Biochemist: The target's only tryptophan sits at the very end of its chain, beside a mostly helical site. The protein is a site-specific integrase from Lysinibacillus, possibly just one domain: MRTTETYNYNITHFIQYLDEFHEVNEIEDVSTVHVKKYIQHQLNLGKKATYINTVIKSLRSFYTYLVAEEYVTLNIMARTESLCDERYAHYAHPW

The starting minibinder has 93 residues: SEMEEIERRILRRLERLRRRLRAESDEELEEAAEEAIRIRRMMKRHGIRSLRLIGMLFLAIPRIAHDLMERAARGGGARRRRLERVLRRLLGR

Predicted structure:
């Protein structure tokens, strides 16, 4: 249940963030820029690297689902480099 | 609008589904899985692109699938086959 609660929290708050800060509420309008801004927003709130990694993991799961269900053709989470700049590179999986 | 009414109907069904994720029997779990399948079909039929609705279904399906797998692992024979059949339909296989 803890893993399910983490995904629930992370995905719910990401979606709320998109609506509130970017007026994005449709799946095709989400881009890598939005994800990067969300991560920065969480860092500005004082969230630590371990928390940010759970957000990235949740978003990767979400986009795997979105591609599998054919809601999108591009997996915006497929490239770690676009989401893991120098500030959190040492917390992400290497290629 | 007509799309807004459809989305509100889907939202209500997803909210009810979320409350049913605490199934206490095989029958309740299978009913939750069937409802998730019906909601998915409705969303695809109507071209739903709402992040909120898609996100809610994304959060429900893995929970139901996990529970189906756990119950199937404890079962044998016809019970296991029934639960695995529902699981395959839920995952689109």
């Amino acid at each position: 249940m803890r893993t399910t609660e983490t995904y629930n929290y992370n995905i719910t708050h990401f979606i709320q963030y998109l609506d509130e800060f970017h007026e994005v509420n449709e799946i095709e309008d989400v881009s890598t820029v939005h994800v990067k801004k969300y991560i920065q927003h969480q860092l500005n709130l004082g969230k630590k690297a371990t928390y940010i990694n759970t957000v990235i993991k949740s978003l990767r799961s979400f986009y795997t689902y979105l591609v599998a269900e054919e809601y999108v053709t591009l997996n915006i989470m497929a490239r770690t480099e676009s989401l893991c700049d120098e500030r959190y590179a040492h917390y992400a999986h290497p290629w | 609008s007509e799309m807004e009414e459809i989305e509100r109907r889907i939202l209500r069904r997803l909210e009810r589904l979320r409350r049913r994720l605490r199934a206490e029997s095989d029958e309740e779990l299978e009913e939750a899985a069937e409802e998730a399948i019906r909601i998915r079909r409705m969303m695809k039929r109507h071209g739903i692109r709402s992040l909120r609705l898609i996100g809610m279904l994304f959060l429900a399906i893995p929970r139901i699938a996990h529970d189906l797998m756990e119950r199937a692992a404890r079962g044998g024979g016809a019970r296991r086959r029934r639960l695995e059949r529902v699981l395959r339909r839920l995952l689109g296989r």

How should I read the comparisons?

Structural biologist: Every structure, and every gain, loss or lack of change, is a computational estimate rather than a measurement. Each design is compared with the working design, the best so far.

Biochemist: What does R40V+S50E do?

Structural biologist: Predicted affinity is lower. In the binder's second helix, Arg40 grazes target Glu69, while valine makes no steady contact. Loop position 50 only brushes target Asn25 either way. Both edits make the binder less positive near an acidic patch, which may matter.

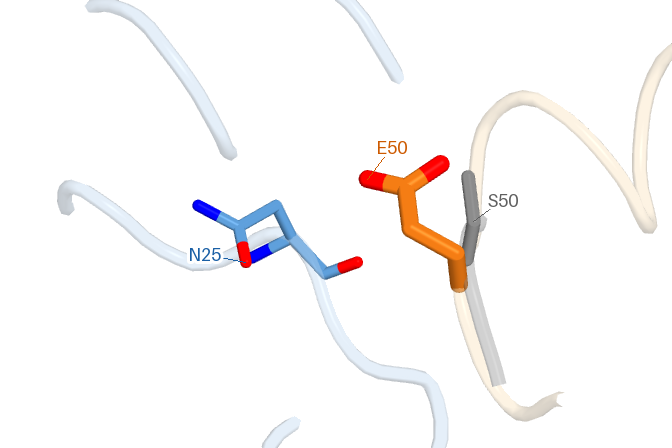
S50E beside target Asn25, with the old side chain gray, the new one orange and target residues blue. Each close-up shows one of several predicted models, with close polar atoms joined by dashes; some don't hold up in repeat predictions, and the text doesn't count them.

Biochemist: And L51P+L59K?

Structural biologist: The calculation strongly disfavors it. Both leucines lie in the binder's third helix. Proline at 51 loses target Ile15, Val24 and Val30 and, lacking an amide hydrogen, the backbone hydrogen bond to Asn25. Lys59 hydrogen-bonds to target Thr12 but gives up Tyr7 and Ile11.

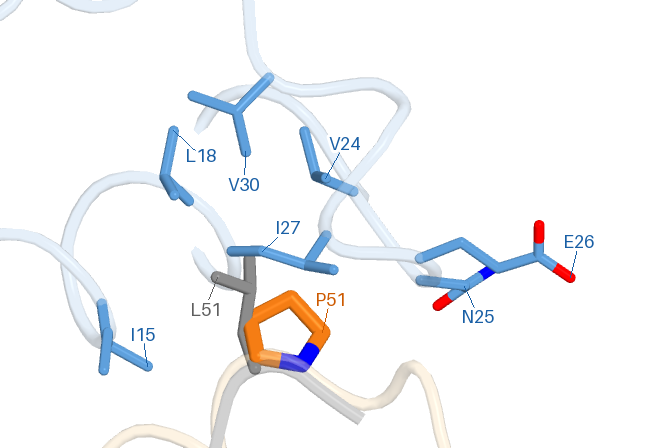
L51P among target Ile15, Val24, Asn25, Ile27 and Val30.

Biochemist: How does I48L+L59S fare?

Structural biologist: It is predicted to bind more weakly. Binder loop residue 48 skims target Tyr71 before and after. Ser59 hydrogen-bonds to target Asn8 but no longer reaches Tyr7 or Ile11, and that lost nonpolar packing is the likelier cause.

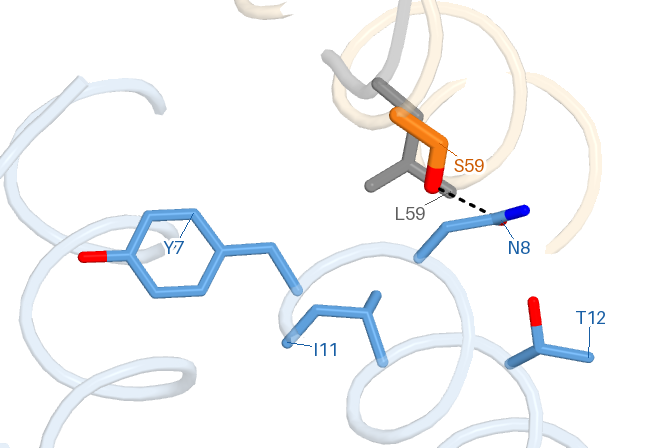
L59S with target Tyr7, Asn8, Ile11 and Thr12.

Biochemist: What about R40N+L51K?

Structural biologist: Predicted affinity is much lower. Binder Asn40 hydrogen-bonds to target Glu69 and Tyr71, and Lys51 forms a salt bridge with target Asp19. However, Lys51 leaves target Val30, and binder Arg49 loses its salt bridge to target Glu28. The new polar contacts may not repay putting a charge beside nonpolar residues.

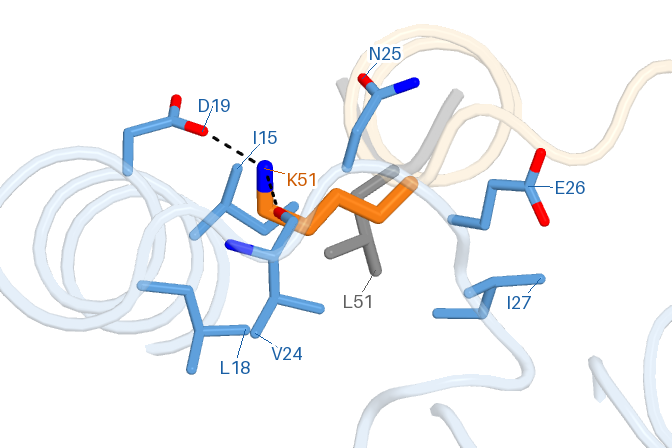
L51K near target Ile15, Leu18, Asp19 and Ile27.

Biochemist: And R49K+R52P?

Structural biologist: The calculation is essentially indifferent. In the binder's loop, Lys49 keeps the backbone hydrogen bond to target Ile27 but drops the Glu28 salt bridge. Pro52 settles against target Ile15, which arginine only grazed. Proline often suits a helix's first turn, and its packing may offset the loss.

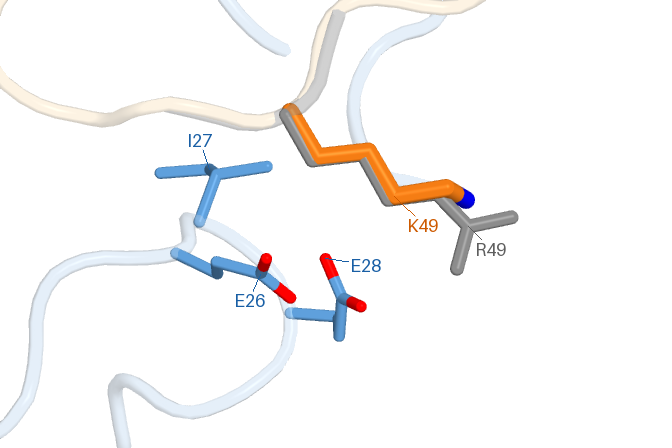
R49K alongside target Glu26, Ile27 and Glu28.

Biochemist: What happens with I48W+L59T?

Structural biologist: Binding is predicted to be far weaker. Despite its size, binder Trp48 remains on the fringe of target Tyr71. Thr59 holds only target Asn8, losing Tyr7 and Ile11 as serine does. The contacts don't explain why this drop is larger.

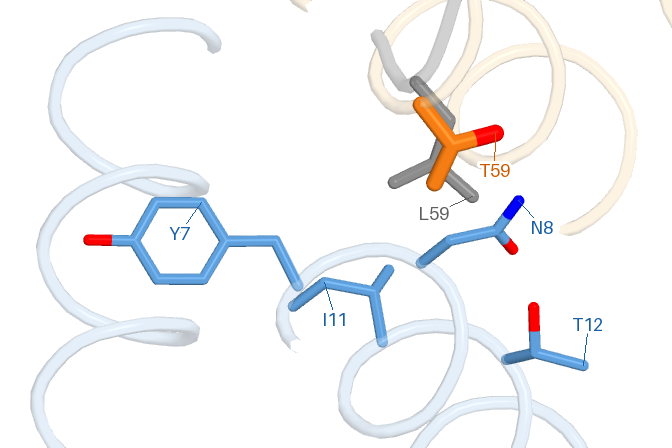
L59T facing target Tyr7, Asn8 and Ile11.

Biochemist: And K44L+L51K?

Structural biologist: It is heavily disfavored by the calculation, and its placement is too uncertain to read new contacts. Lys44, in the binder's second helix, has a salt bridge and a hydrogen bond to target Glu69, which leucine's side chain cannot make. Lysine at 51 again brings charge to a largely nonpolar spot, so both could contribute.

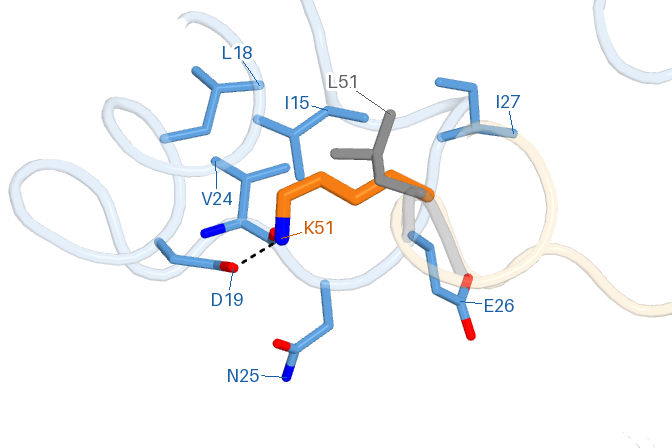
L51K with target Ile15, Asp19, Val24 and Ile27.

Biochemist: What does K44H+L51I give?

Structural biologist: Predicted affinity is higher, and this becomes the working design. Binder His44 trades the salt bridge for packing against target Glu69 and Tyr71, while still hydrogen-bonding to Glu69. Ile51 keeps leucine's contacts apart from target Val24. The histidine ring plausibly suits a mixed acidic and aromatic surface, but neither edit appears alone.

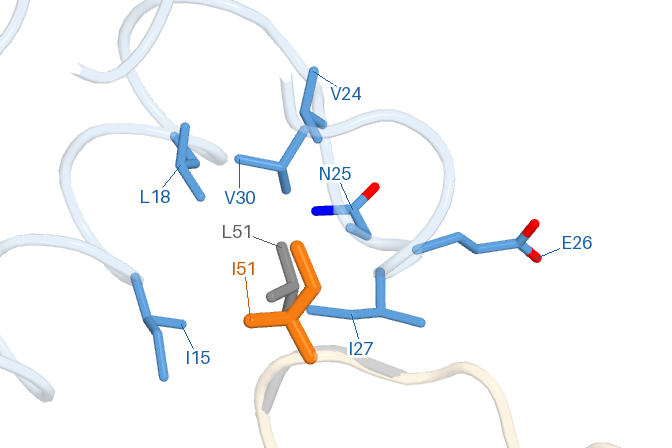
L51I among target Ile15, Asn25, Ile27 and Val30.

Biochemist: From there, F58M+R63Y?

Structural biologist: Predicted affinity falls sharply. Phe58, in the binder's third helix, spans target Tyr7, Ile11, Ser61, Phe62 and Tyr65; methionine keeps only Phe62 and Tyr65. Binder position 63 stays marginal to target Thr4, so losing the broad ring is the likelier explanation.

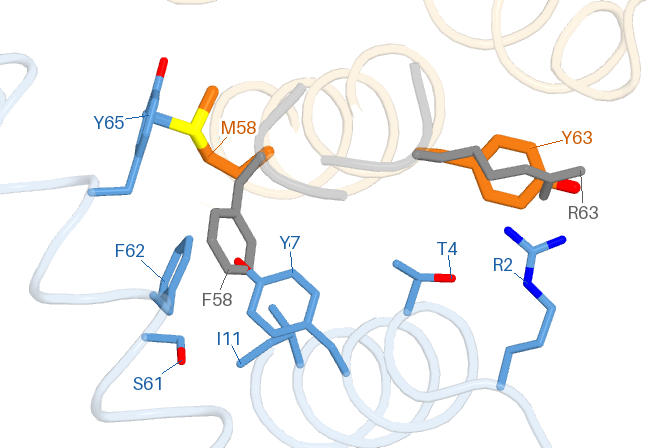
F58M+R63Y with target Thr4, Tyr7, Ile11, Ser61, Phe62 and Tyr65.

Biochemist: And I51L+R63E?

Structural biologist: Predicted affinity is about the same, so the working design stays. Binder Leu51 regains target Val24 and reaches Phe62, while Glu63 forms a salt bridge with target Arg2 and packs against Thr4. The added contacts bring no net gain, and position 51 seems to accept either isomer.

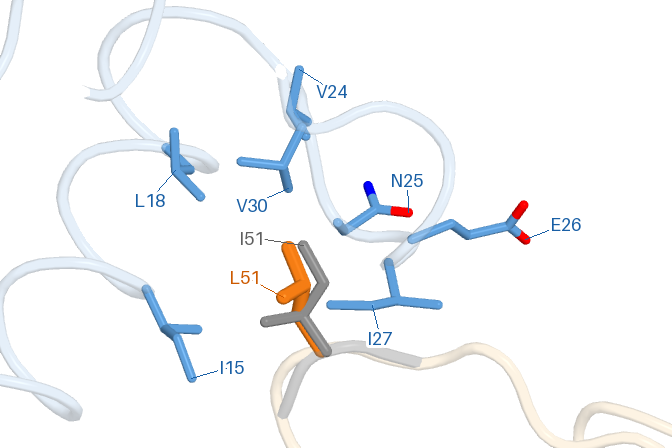
I51L beside target Ile15, Val24, Ile27 and Val30.

Biochemist: How about F58I+L59Y?

Structural biologist: The design is predicted to bind much more weakly. Binder Ile58 picks up target Leu66 but loses Tyr7, Ile11 and Ser61. Tyr59 reaches target Thr4 and also leaves Ile11, and binder His44 lets go of target Glu69. Both new residues are fairly hydrophobic, so shape probably matters too.

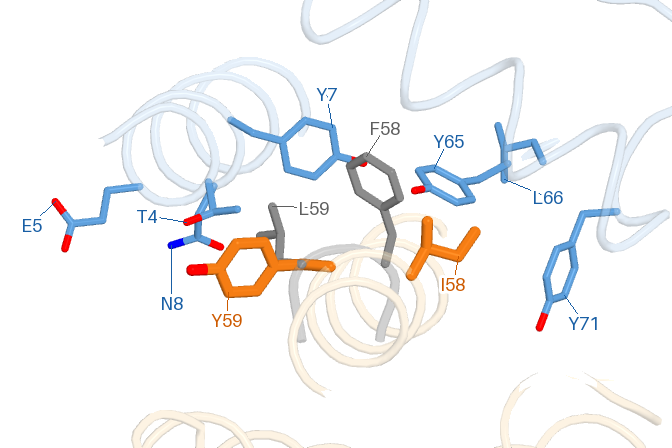
F58I+L59Y with target Thr4, Tyr7, Asn8, Tyr65 and Leu66.

Biochemist: And I51Y+I54R?

Structural biologist: The calculation strongly disfavors it, with no reliable binding arrangement. Binder Ile51 and Ile54 both rest on target Ile27, and Ile54 also meets target Phe62 and Tyr71. A bulky ring and a charge may be hard to accommodate there, though I can only infer that from the old contacts.

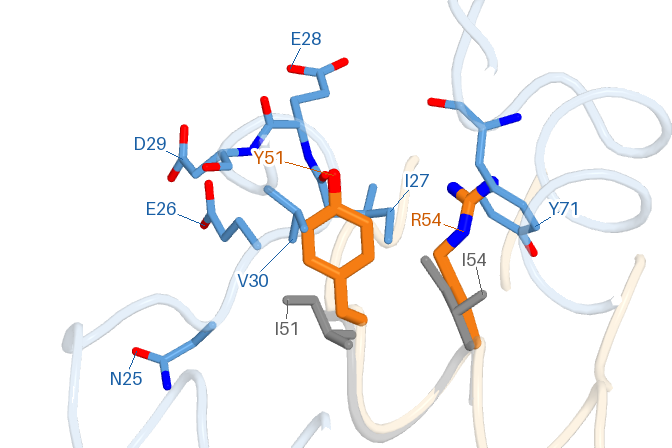
I51Y+I54R laid onto the earlier design's pose, near target Asn25, Ile27, Val30 and Tyr71.

Biochemist: What of L57F+I61F?

Structural biologist: Predicted affinity hardly moves. Both original residues, in the binder's third helix, graze target Tyr65. Phe57 now packs against it, while Phe61 has no steady contact. Extra aromatic bulk at this edge seems to add little.

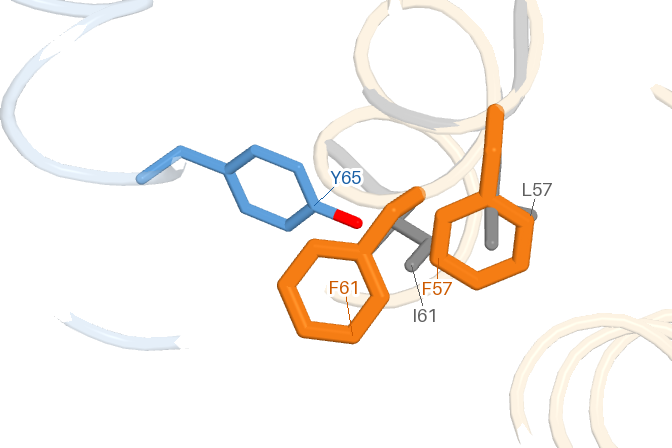
L57F+I61F around target Tyr65.

Biochemist: And P62L+V86A?

Structural biologist: It is favored by the calculation and becomes the working design. Binder Pro62 has no steady contact, whereas leucine packs against target Thr4, Tyr7 and Trp95. Binder Ile61 also gains target Tyr65, and His66 gains target Thr4. Removing a mid-helix proline may steady the third helix as well. Position 86, in the fourth helix, has no steady contact either way, so Leu62 is the likelier contributor, though it is not isolated.

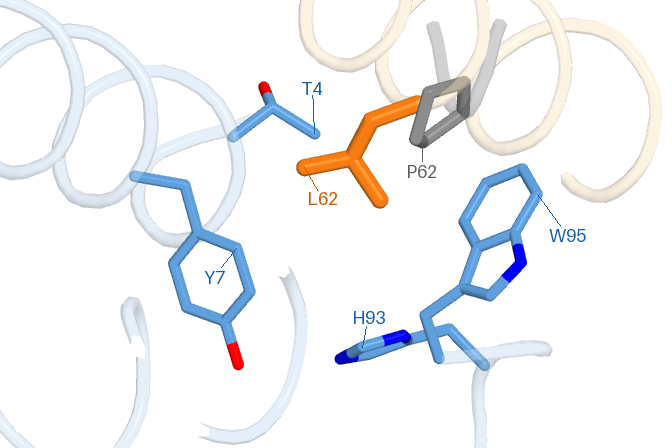
P62L with target Thr4, Tyr7, His93 and Trp95.

Biochemist: What does R63S+L91E change?

Structural biologist: Very little in predicted affinity. Binder Ser63 only skims target Arg2 and Thr4. In the fourth helix, Glu91 loses leucine's packing on target Pro94 and Trp95. Binder Asp67 gains a salt bridge to target Arg2, though binder Arg22 brings a like charge close. The Leu91 contact may be dispensable, or its loss offset.

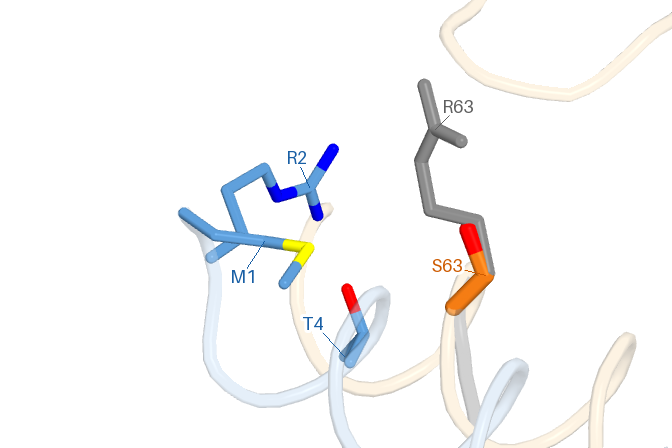
R63S near target Met1, Arg2 and Thr4.

Biochemist: And R49H+F58V?

Structural biologist: Predicted binding is far weaker. Binder His49 keeps the backbone bond to target Ile27, but swaps the Glu28 salt bridge for a hydrogen bond and loses Glu26 and Tyr71. Val58 loses target Ser61 and Trp95, and binder His44 leaves target Glu69. Since lysine is tolerated at 49 in an earlier pairing, I suspect the missing ring more.

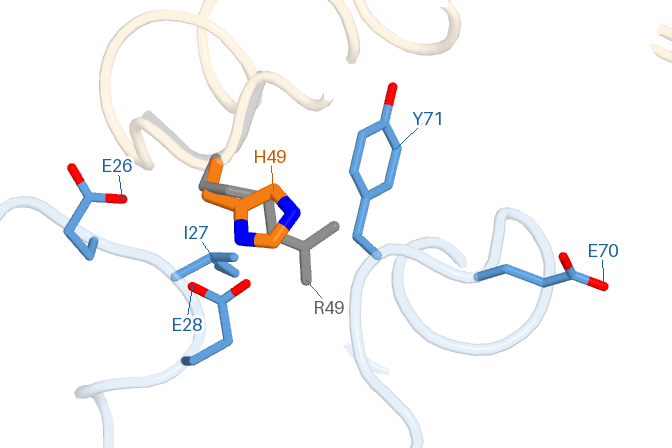
R49H with target Glu26, Ile27, Glu28 and Tyr71.

Biochemist: How does I61E+H66S compare?

Structural biologist: The calculation rates it about level. Binder Glu61 loses target Trp95 but still packs against Tyr65 and adds a hydrogen bond to it. Ser66, further along the third helix, loses target Met1 and only brushes Thr4. These peripheral positions appear to tolerate polar residues.

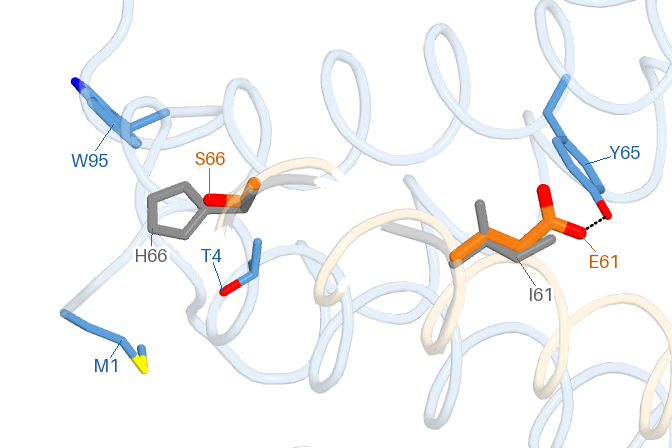
I61E+H66S with target Met1, Thr4, Tyr65 and Trp95.

Biochemist: And R40K+I48M?

Structural biologist: Predicted affinity is essentially unchanged. Binder Lys40 forms a salt bridge with target Glu69, which arginine only grazed, and Met48 remains marginal to target Tyr71. An exposed salt bridge competes with water, which may be why it adds little.

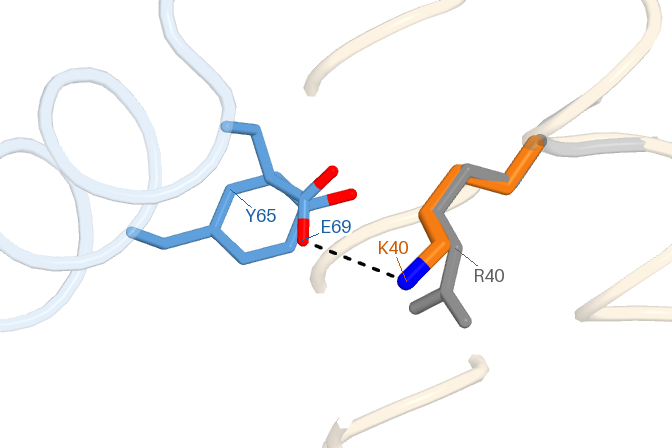
R40K near target Tyr65 and Glu69.

Biochemist: What about I48F+L59D?

Structural biologist: Predicted affinity is much lower. Binder Phe48 still only skims target Tyr71. Asp59 hydrogen-bonds to target Asn8 but loses Tyr7 and Ile11. Every replacement at 59 gives up Ile11, which suggests that contact matters, although each comes with another edit.

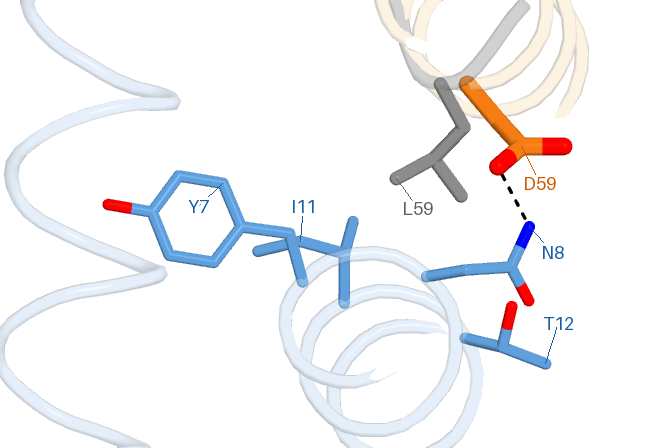
L59D facing target Tyr7, Asn8 and Ile11.

Biochemist: Which design is best overall?

Structural biologist: The one carrying K44H+L51I+P62L+V86A. It has a confidently modelled interface and is predicted to bind far more tightly than the start: SEMEEIERRILRRLERLRRRLRAESDEELEEAAEEAIRIRRMMHRHGIRSIRLIGMLFLAILRIAHDLMERAARGGGARRRRLERALRRLLGR

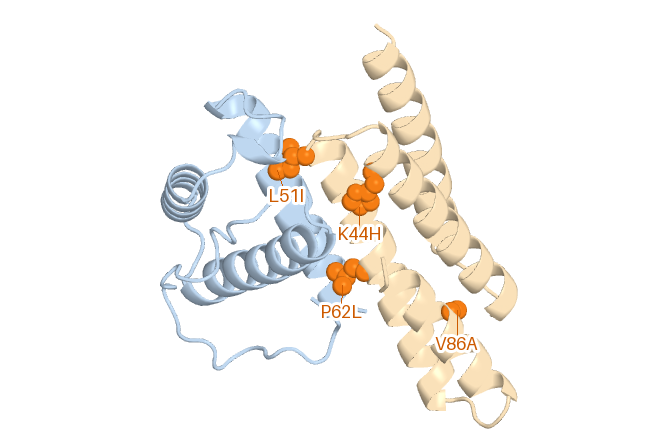
The whole final complex, with the target pale blue, the binder pale orange and side chains that differ from the start as orange spheres.

Biochemist: So what does this target want from a binder?

Structural biologist: The predictions favor a nonpolar stripe along the binder's third helix. That means isoleucine or leucine at 51 against target Ile15 and Ile27, with its backbone free to bond to Asn25, and isoleucine at 54 against target Ile27, Phe62 and Tyr71. The stripe continues with phenylalanine at 58 against target Ser61, Phe62 and Tyr65, leucine at 59 against target Tyr7 and Ile11, and leucine at 62 reaching target Trp95.

Beside it, they favor histidine at binder position 44 against target Glu69 and Tyr71, and accept arginine or lysine at 49 near target Glu28. Binder positions 61, 63, 66 and 91 look more forgiving.

Because the edits come in pairs, these preferences are inferences. The calculations argue against proline, lysine or tyrosine at 51, arginine at 54, losing the ring at 58, and polar or charged replacements at 59, even when they add a hydrogen bond.